# Reading the interface between an antibody Fv and a Nitrospirota RNA-binding protein

A surface that mixes charged and oily side chains poses a double problem: a binder must cover the hydrocarbon without stranding the charges beside it. This site, on an RNA-binding protein from Nitrospirota, lay mostly on strands, where glutamates and basic residues sat among leucines and valines.

Target sequence: MCDLKAYVRKNGSEREELLLESVNQVRSEGDEVILRNLFGEEVRVRGLVREVSLVKSRLVVEQV

Starting antibody Fv: VH: EVKLLESGGGLVQPGGSQKLSCAASGFTFSDSSMSWVRQAPGKGLEWIGEINPDGSTINYTPSLKDKFIISRDNAKNTLYLQMSKVRSEDTALYYCAREISGVIRYWGQGTTLTVSS VL: DIVMTQAAFSNPVTLGTSASISCRSSKSLLDSDGNNYLYWYLQKPGQSPQLLIYQGEIYFSGVPDRFSSSGSGTDFTLRISRVEAEDVGVYYCAQDYELPRTFGGGTKLEIK

Structure prediction before any mutation:
């Protein structure tokens, strides 16, 4: 669980792009998702969390 | 934590050669594309070029293509910039950078090359 | 090569007021996937550049809600409301729509 990777995907697209590694916090604020990693980096994206898989160490935000 | 540390700068005479190094840690170096970017004193940013993870594809800004050679040693987690026939206009702060999804994301602190007059 | 054009200076601003930084590209950065391949970087005095805004839409560490990017195609604007002393530095727009990657000349944000 030490390298959870967050990807972004446009609605209706199959393409994923890596945004942040070592994610340990995910929160929603209004229509935005805020991702934070172990090192204090944050990424703010307008969208919804579509997938979280701890087994695959990945999460996907679908961008709106 | 991603860390990039450039070295090998200093004073070089015109016409000389220099090799810059960038030590990488905090990520799987062999999975990342890497870039070199320079900044002349008081000036803006200029992309020099990039190298893909296994070193098989190297792209340069066309005007710099014959002066610079980018290489990497994945066993040593080190990126290199070989410069030849340096001129006063090559005086700059040289940054090592890590790309994420094709975008320059993390920057080192830079190493300064000074070409003597 | 795609030329990215910025004015070298913003108009000096009073703390707490708004600033706008313009960027124009010589070619449309809007791809068929709907993304503008336009990026904003900040270089604070004495520091390395840092990525602020990815493709005009995704905001990174240290970018408070008072920053916003707008525009599409060839004309882009970074707006900073309620400017603070920590916002001082040089703002670069950049493109990676096609190689070579190119940066604008940078716009220096100055406080009165």
């Amino acid at each position: 669980m030490c390298d959870l990777k967050a990807y972004v995907r446009k609605n209706g697209s199959e393409r994923e792009e890596l945004l942040l590694e070592s994610v340990n916090q995910v929160r929603s604020e209004g229509d935005e998702v805020i991702l934070r990693n172990l090192f204090g980096e944050e990424v703010r994206v307008r969208g919804l969390v579509r997938e979280v898989s701890l087994v695959k160490s990945r999460l996907v935000v679908e961008q709106v | 934590e991603v860390k990039l540390l450039e070295s090998g700068g200093g004073l070089v005479q015109p016409g000389g050669s220099q090799k810059l190094s960038c030590a990488a840690s905090g990520f799987t170096f062999s999975d990342s594309s890497m870039s070199w970017v320079r900044q002349a004193p008081g000036k803006g940013l200029e992309w020099i070029g990039e190298i893909n993870p296994d070193g098989s594809t190297i792209n340069y800004t066309p005007s710099l293509k014959d002066k610079f050679i980018i290489s990497r040693d994945n066993a040593k987690n080190t990126l290199y910039l070989q410069m030849s026939k340096v001129r006063s206009e090559d005086t700059a702060l040289y940054y090592c950078a890590r790309e994420i999804s094709g975008v320059i994301r993390y920057w080192g602190q830079g190493t300064t090359l000074t070409v003597s007059s | 090569d795609i030329v990215m054009t910025q004015a070298a200076f913003s108009n000096p601003v009073t703390l707490g007021t708004s600033a706008s930084i313009s960027c124009r590209s010589s070619k449309s950065l809007l791809d068929s996937d709907g993304n503008n391949y336009l990026y904003w970087y900040l270089q604070k005095p004495g520091q390395s550049p840092q990525l602020l805004i990815y493709q005009g839409e995704i905001y990174f560490s240290g970018v408070p809600d008072r920053f916003s990017s707008s525009g599409s195609g060839t004309d882009f604007t970074l707006r900073i409301s309620r400017v603070e002393a920590e916002d001082v530095g040089v703002y670069y727009c950049a493109q990676d729509y096609e190689l070579p990657r190119t940066f604008g000349g940078g716009t220096k944000l100055e406080i009165k």

All structures and binding outcomes here were computed, and none was measured in an experiment. The prefixes H: and L: mark the binder's heavy and light chains, and residues without a prefix belong to the target. Numbering runs sequentially along each chain rather than following an antibody scheme. Each round began from the best design so far.

## Round 1: H:R105I

H:R105, in CDR-H3, formed a salt bridge with E41. With isoleucine there, the variant was expected to bind far more weakly than the starting design. No reliable pose emerged. Isoleucine has neither the charge nor the reach of arginine, so the lost ion pair was the likely cause.

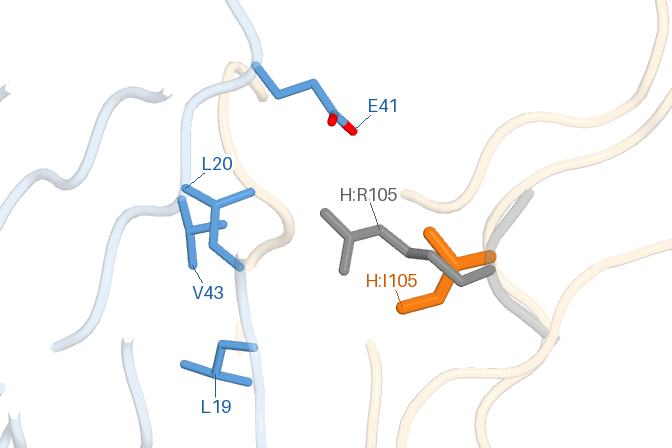
H:R105I laid onto the earlier pose near L19, L20, E41 and V43, with the old side chain gray, the new one orange and target residues blue. Throughout, dashed lines are the polar contacts of just the one model drawn; the text counts only contacts that most of the models share.

## Round 2: L:S61N

L:S61, in CDR-L2, paired backbone to backbone with E42 and also hydrogen-bonded to that backbone through its side chain. The asparagine variant was predicted to come out far ahead of the starting design, and it was carried forward.

Only the backbone pairing remained at this position, but L:D33 gained a salt bridge with R15 and L:V63 a backbone hydrogen bond to R44. The benefit may have come from a resettling of the light chain, since the local contacts did not explain it.

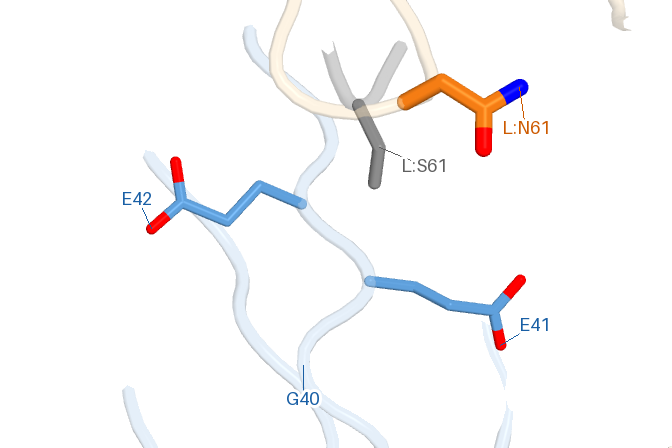
L:S61N beside G40, E41 and E42.

## Round 3: L:I58V

L:I58, in CDR-L2, rested against V8, L19 and V45. The valine variant was judged likely to bind far less avidly than the best design so far, and it could not be placed with confidence. Valine is only one carbon smaller, which suggested that this hydrophobic patch needed to be closely filled.

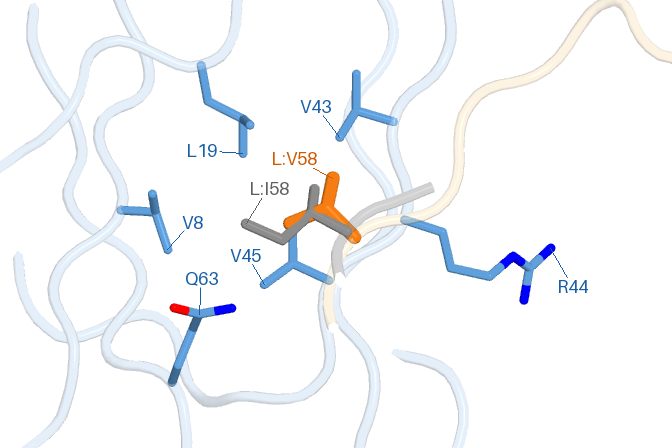
L:I58V among V8, L19, V43, R44, V45 and Q63.

## Round 4: L:F60M

L:F60, also in CDR-L2, lay against V43. With methionine in its place, modelled binding rose, and the change was kept.

Methionine still covered V43. Elsewhere, H:R105 gained a hydrogen bond to the L19 backbone, L:Y54 settled against L19 and L:Q55 bonded to E17, while L:P64 lost a backbone hydrogen bond to R44. A flexible chain may have let its neighbors seat better than the rigid ring had.

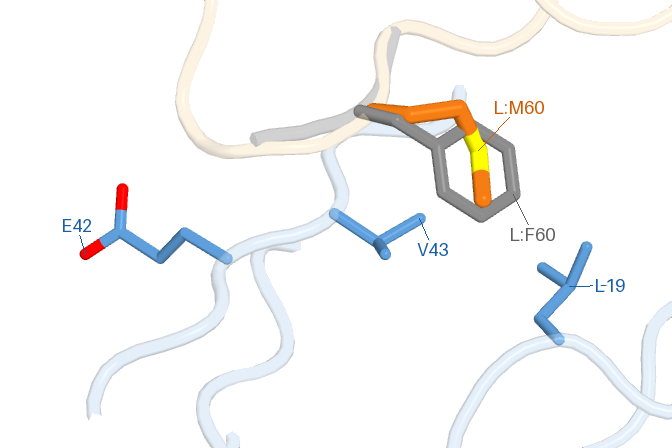
L:F60M with L19, E42 and V43.

## Round 5: L:E57D

L:E57, in CDR-L2, made a salt bridge with K10 and a hydrogen bond to Q63. Against the best design so far, the aspartate variant tied on predicted affinity and was not adopted.

The shorter acid kept both partners, while L:Q55 traded its hydrogen bond to E17 for one to K10. The flexible lysine could apparently meet a carboxylate at either length.

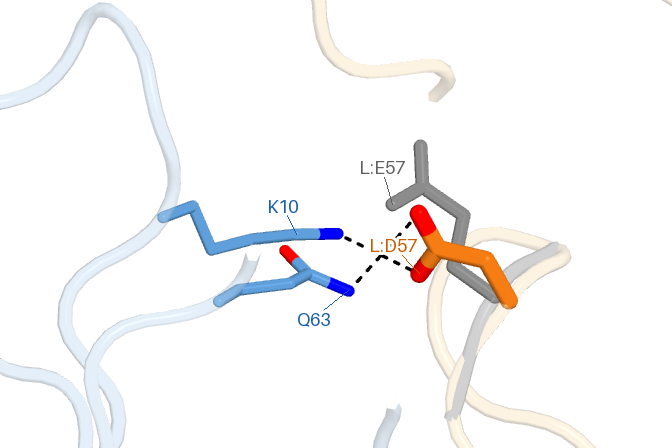
L:E57D with K10 and Q63.

## Round 6: H:I100L

H:I100, in CDR-H3, leaned on L18. Leucine made the computed interaction neither stronger nor weaker, so isoleucine stayed. The new side chain touched L18 too, suggesting that this contact was indifferent to where the chain branched.

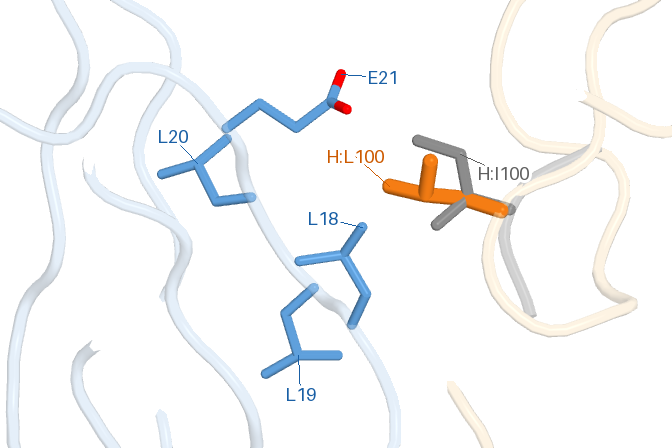
H:I100L beside L18, L19, L20 and E21.

## Round 7: L:Y59E

L:Y59, in CDR-L2, paired its backbone with that of R44 and also packed against that arginine. The glutamate variant was expected to show far weaker binding than the best design so far, and it gave no dependable pose. An acid might seem a natural partner for arginine, but charge apparently could not replace the broad face of a ring.

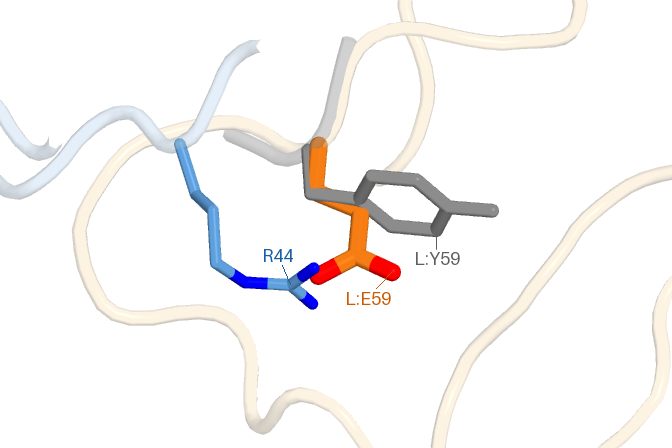
L:Y59E laid onto the earlier pose beside R44.

## Round 8: H:S101L + L:Y54T + L:I58E

H:S101, in CDR-H3, touched E17 and hydrogen-bonded to the L18 backbone. The framework residue L:Y54 bonded to E17 and covered L19, while L:I58 contacted V8, L19, V45 and Q63. The combination was predicted to fall far behind the best design so far.

Its pose was uncertain. Placing a carboxylate on the hydrophobic patch was a plausible cause, but the removal of the serine hydroxyl and the tyrosine ring could not be assessed separately.

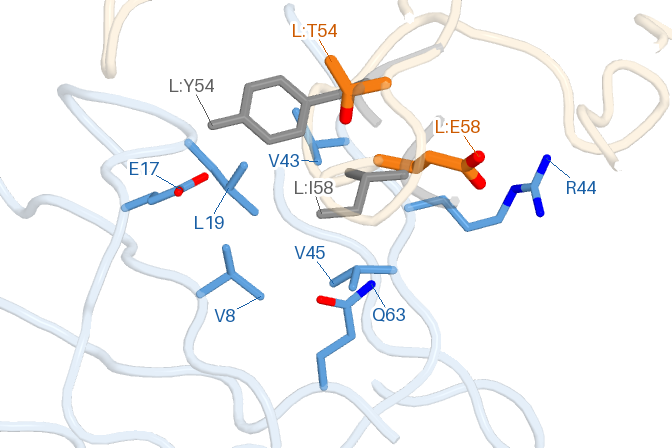
L:I58E and L:Y54T laid onto the earlier pose near V8, E17, L19, V43, R44, V45 and Q63.

## Round 9: H:I100V + H:Y106I + L:G34K

H:I100 touched L18, and H:Y106, in CDR-H3, lay against E41 and hydrogen-bonded to it. L:G34, in CDR-L1, only grazed K10. In the model, this variant bound far less avidly than the best design so far.

Valine still reached L18, but H:I106 scarcely met E41, and L:K34 brought a positive charge to the fringe of K10. L:D31 gained a salt bridge with R15, while contacts from H:E1 to F39, L:N35 to K10 and L:Y54 to L19 disappeared. The weakened hold on E41 may have contributed, though no change was isolated.

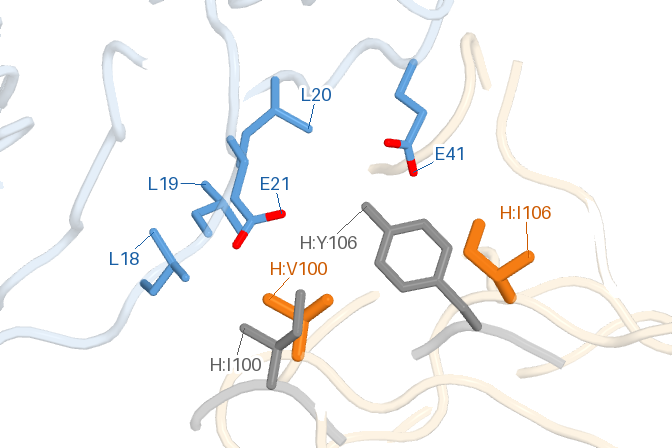
H:I100V and H:Y106I with L18, L19, L20, E21 and E41.

## Round 10: H:I100L + H:G102S + L:E57D

H:I100 contacted L18, H:G102 in CDR-H3 had no lasting target contact, and L:E57 engaged K10 and Q63. With all three replaced, predicted binding rose, and the set was carried forward.

Leucine and aspartate preserved the old contacts, and serine made no steady one. L:Q55 now bonded to K10 and packed against it, while L:N35 lost its hydrogen bond to that lysine. H:I100L and L:E57D had each been neutral alone. Serine may have steadied its loop, or the changes may have cooperated, but H:G102S was never tried by itself.

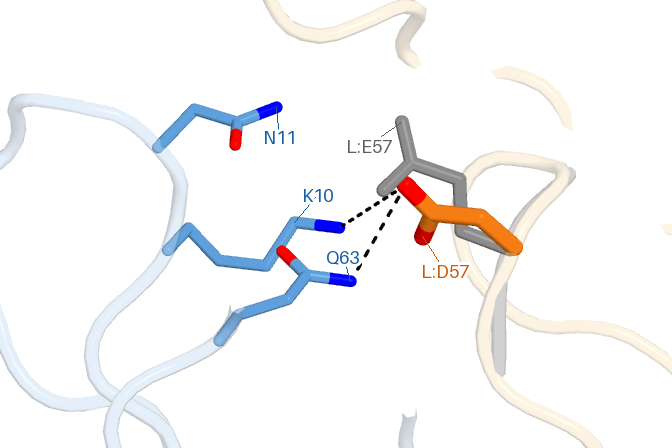
L:E57D with K10, N11 and Q63.

## Round 11: L:Q55D

L:Q55, in CDR-L2, hydrogen-bonded to both K10 and E17 and rested against K10. Compared with the best design so far, the aspartate variant lost heavily on predicted affinity.

Aspartate formed a salt bridge with K10, and L:Y54 came to lie against E17, but the new carboxylate also sat close to that of E17. Repulsion probably outweighed the ion pair. A neutral amide, able to donate and accept hydrogen bonds, could serve both oppositely charged neighbors.

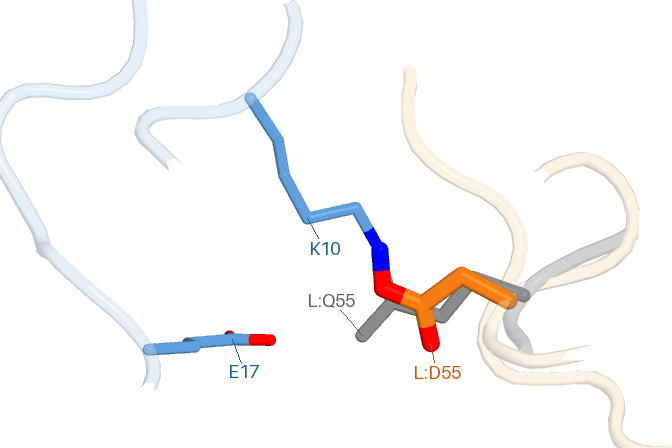
L:Q55D with K10 and E17.

## Round 12: H:S101A + H:Y106P + L:Y59F

H:S101 contacted E17 and the L18 backbone, H:Y106 engaged E41, and L:Y59 lay along R44. Together, these changes made the computed interaction far weaker than that of the best design so far.

Phenylalanine retained the contacts with R44, and alanine made a backbone hydrogen bond with L18. Proline, however, had no steady target contact, the H:R105 salt bridge to E41 vanished, and L:Q55 let go of E17. Disruption around E41 was a likely contributor, although the three effects could not be separated.

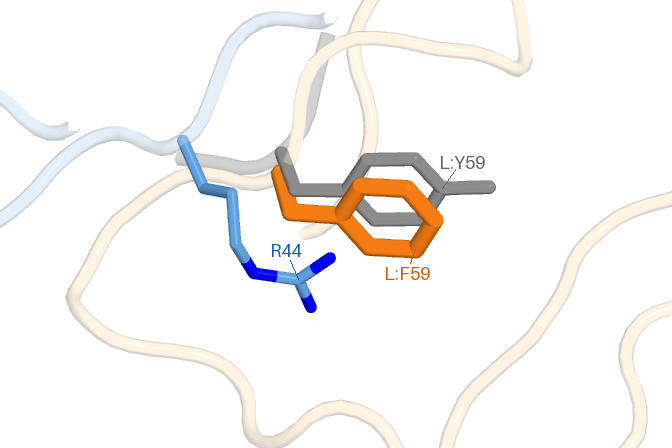
L:Y59F beside R44.

## Round 13: L:N35E + L:Y59E + L:N61K

L:N35, in CDR-L1, rested on K10, while L:Y59 and L:N61 paired with the backbone at R44 and E42, respectively. The variant was expected to show far weaker binding than the best design so far.

No trustworthy pose was found. L:Y59E had already produced such a result alone, so little could be learned about the other two changes.

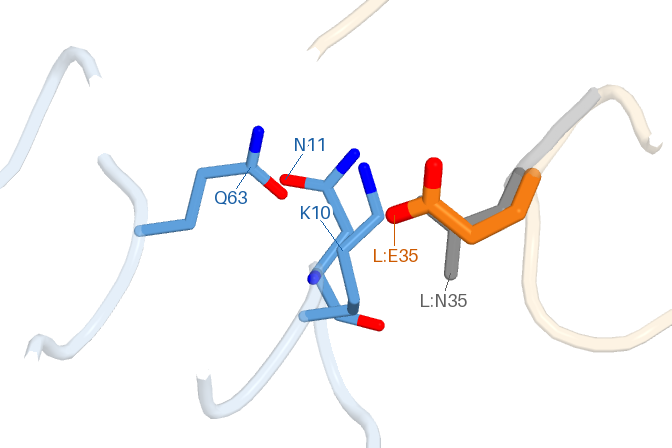
L:N35E laid onto the earlier pose near K10, N11 and Q63.

## Round 14: H:Y106L

H:Y106 lay against E41 and hydrogen-bonded to it. The leucine variant was predicted to come out behind the best design so far.

Leucine made no lasting target contact, and neighboring H:R105 lost its salt bridge with E41, as it had in the proline-containing variant. Tyrosine therefore seemed both to bind the glutamate and to support its pairing with the arginine.

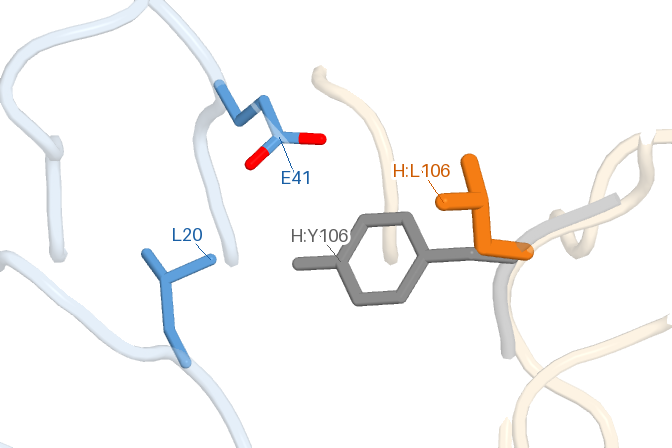
H:Y106L with L20 and E41.

## Round 15: L:Y59I

L:Y59 provided backbone pairing and side-chain packing at R44. The isoleucine variant was judged likely to bind far less avidly than the best design so far, and its placement was unreliable. Hydrophobicity alone appeared insufficient, perhaps because a branched chain cannot lie flat against arginine as a ring can.

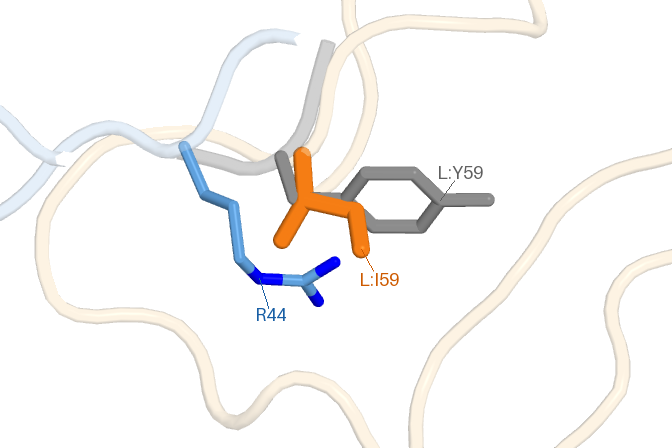
L:Y59I laid onto the earlier pose beside R44.

## Round 16: L:N35D

L:N35 rested against K10. With aspartate there, modelled binding held steady, and asparagine was retained.

Aspartate still touched K10 and added a salt bridge with R15, while L:Q55 stopped packing on K10. The gain and loss may have cancelled, or the new ion pair may have been worth little in competition with water.

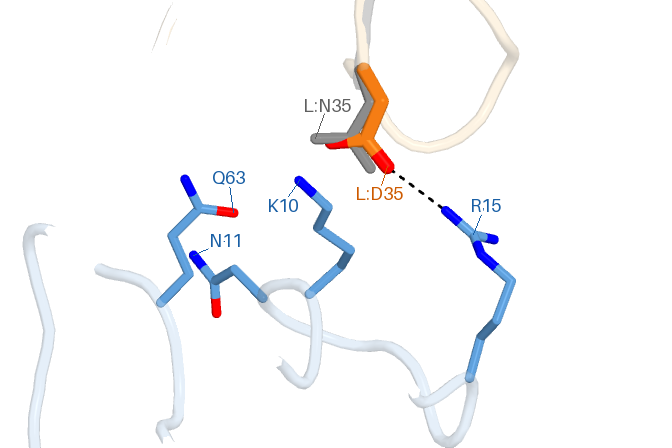
L:N35D with K10, N11, R15 and Q63.

## Round 17: H:R98I + H:L100F + L:Y54S

H:R98, in CDR-H3, formed a salt bridge with E21, H:L100 touched L18, and L:Y54 engaged E17 and L19. Against the best design so far, the variant lost by a wide margin on predicted affinity.

It yielded no credible pose. The missing charge, the added bulk at L18 or the removal of the tyrosine ring could each have been responsible.

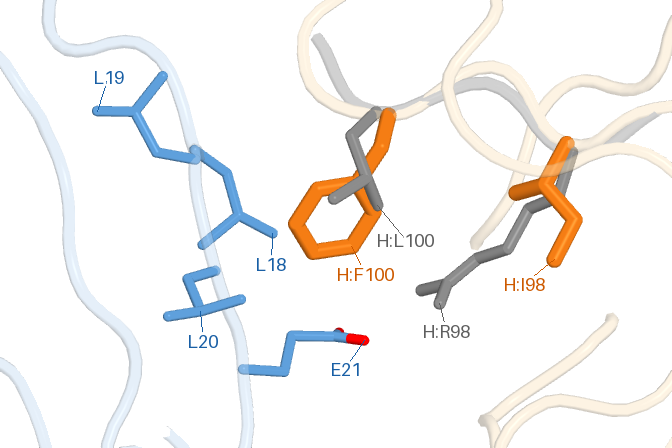
H:L100F and H:R98I laid onto the earlier pose near L18, L19, L20 and E21.

## Round 18: L:Y59N

L:Y59 lay against R44, with their backbones hydrogen-bonded. Asparagine made the computed interaction far weaker than that of the best design so far, and the pose was again unresolved. Acidic, aliphatic and neutral polar replacements had now fared alike, pointing to the aromatic ring as the feature they all lacked.

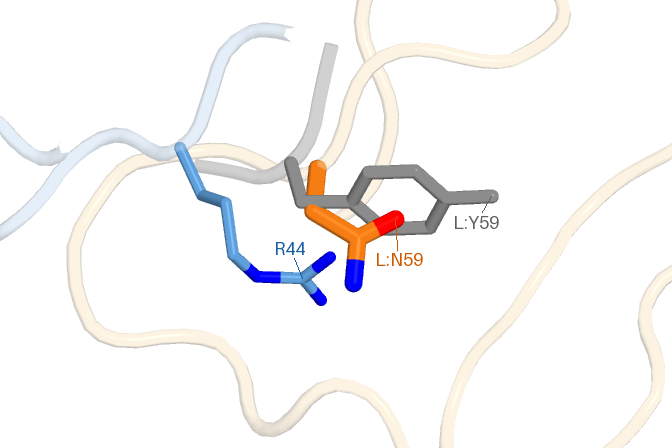
L:Y59N laid onto the earlier pose beside R44.

## The resulting design and what the target wants

The best design overall came from round 10 and carried H:I100L + H:G102S + L:E57D + L:F60M + L:S61N. Its interface was modelled with confidence, and it was predicted to bind far better than the starting Fv.

Final sequence: VH: EVKLLESGGGLVQPGGSQKLSCAASGFTFSDSSMSWVRQAPGKGLEWIGEINPDGSTINYTPSLKDKFIISRDNAKNTLYLQMSKVRSEDTALYYCARELSSVIRYWGQGTTLTVSS VL: DIVMTQAAFSNPVTLGTSASISCRSSKSLLDSDGNNYLYWYLQKPGQSPQLLIYQGDIYMNGVPDRFSSSGSGTDFTLRISRVEAEDVGVYYCAQDYELPRTFGGGTKLEIK

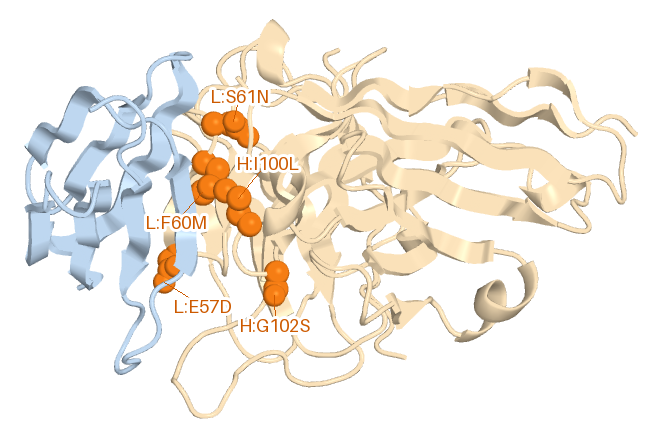
The whole final complex, with the target pale blue, the binder pale orange and side chains that differ from the start shown as orange spheres.

The predictions favored a CDR-L2 that ran along the target backbone at E42 and R44 with closely fitted side chains. They called for isoleucine at L:58 against V8, L19 and V45, and for a ring at L:59 against R44. Tyrosine was best supported there, since phenylalanine kept the contacts but appeared only in a combination that fared poorly. Methionine was preferred to phenylalanine at L:60, and asparagine to serine at L:61.

Among the polar contacts, the predictions favored H:R105 and H:Y106 together at E41, and neutral glutamine at L:55 between K10 and E17. Either acid served at L:57, as did asparagine or aspartate at L:35 and isoleucine or leucine at H:100. H:R98, H:S101 and L:Y54 were changed only in groups, so keeping them was prudent rather than shown to be necessary.

The changes to avoid were shrinking L:I58, removing the ring at L:59, giving E41 aliphatic partners and placing an acid at L:55 beside E17. A new salt bridge was not in itself enough to improve predicted binding.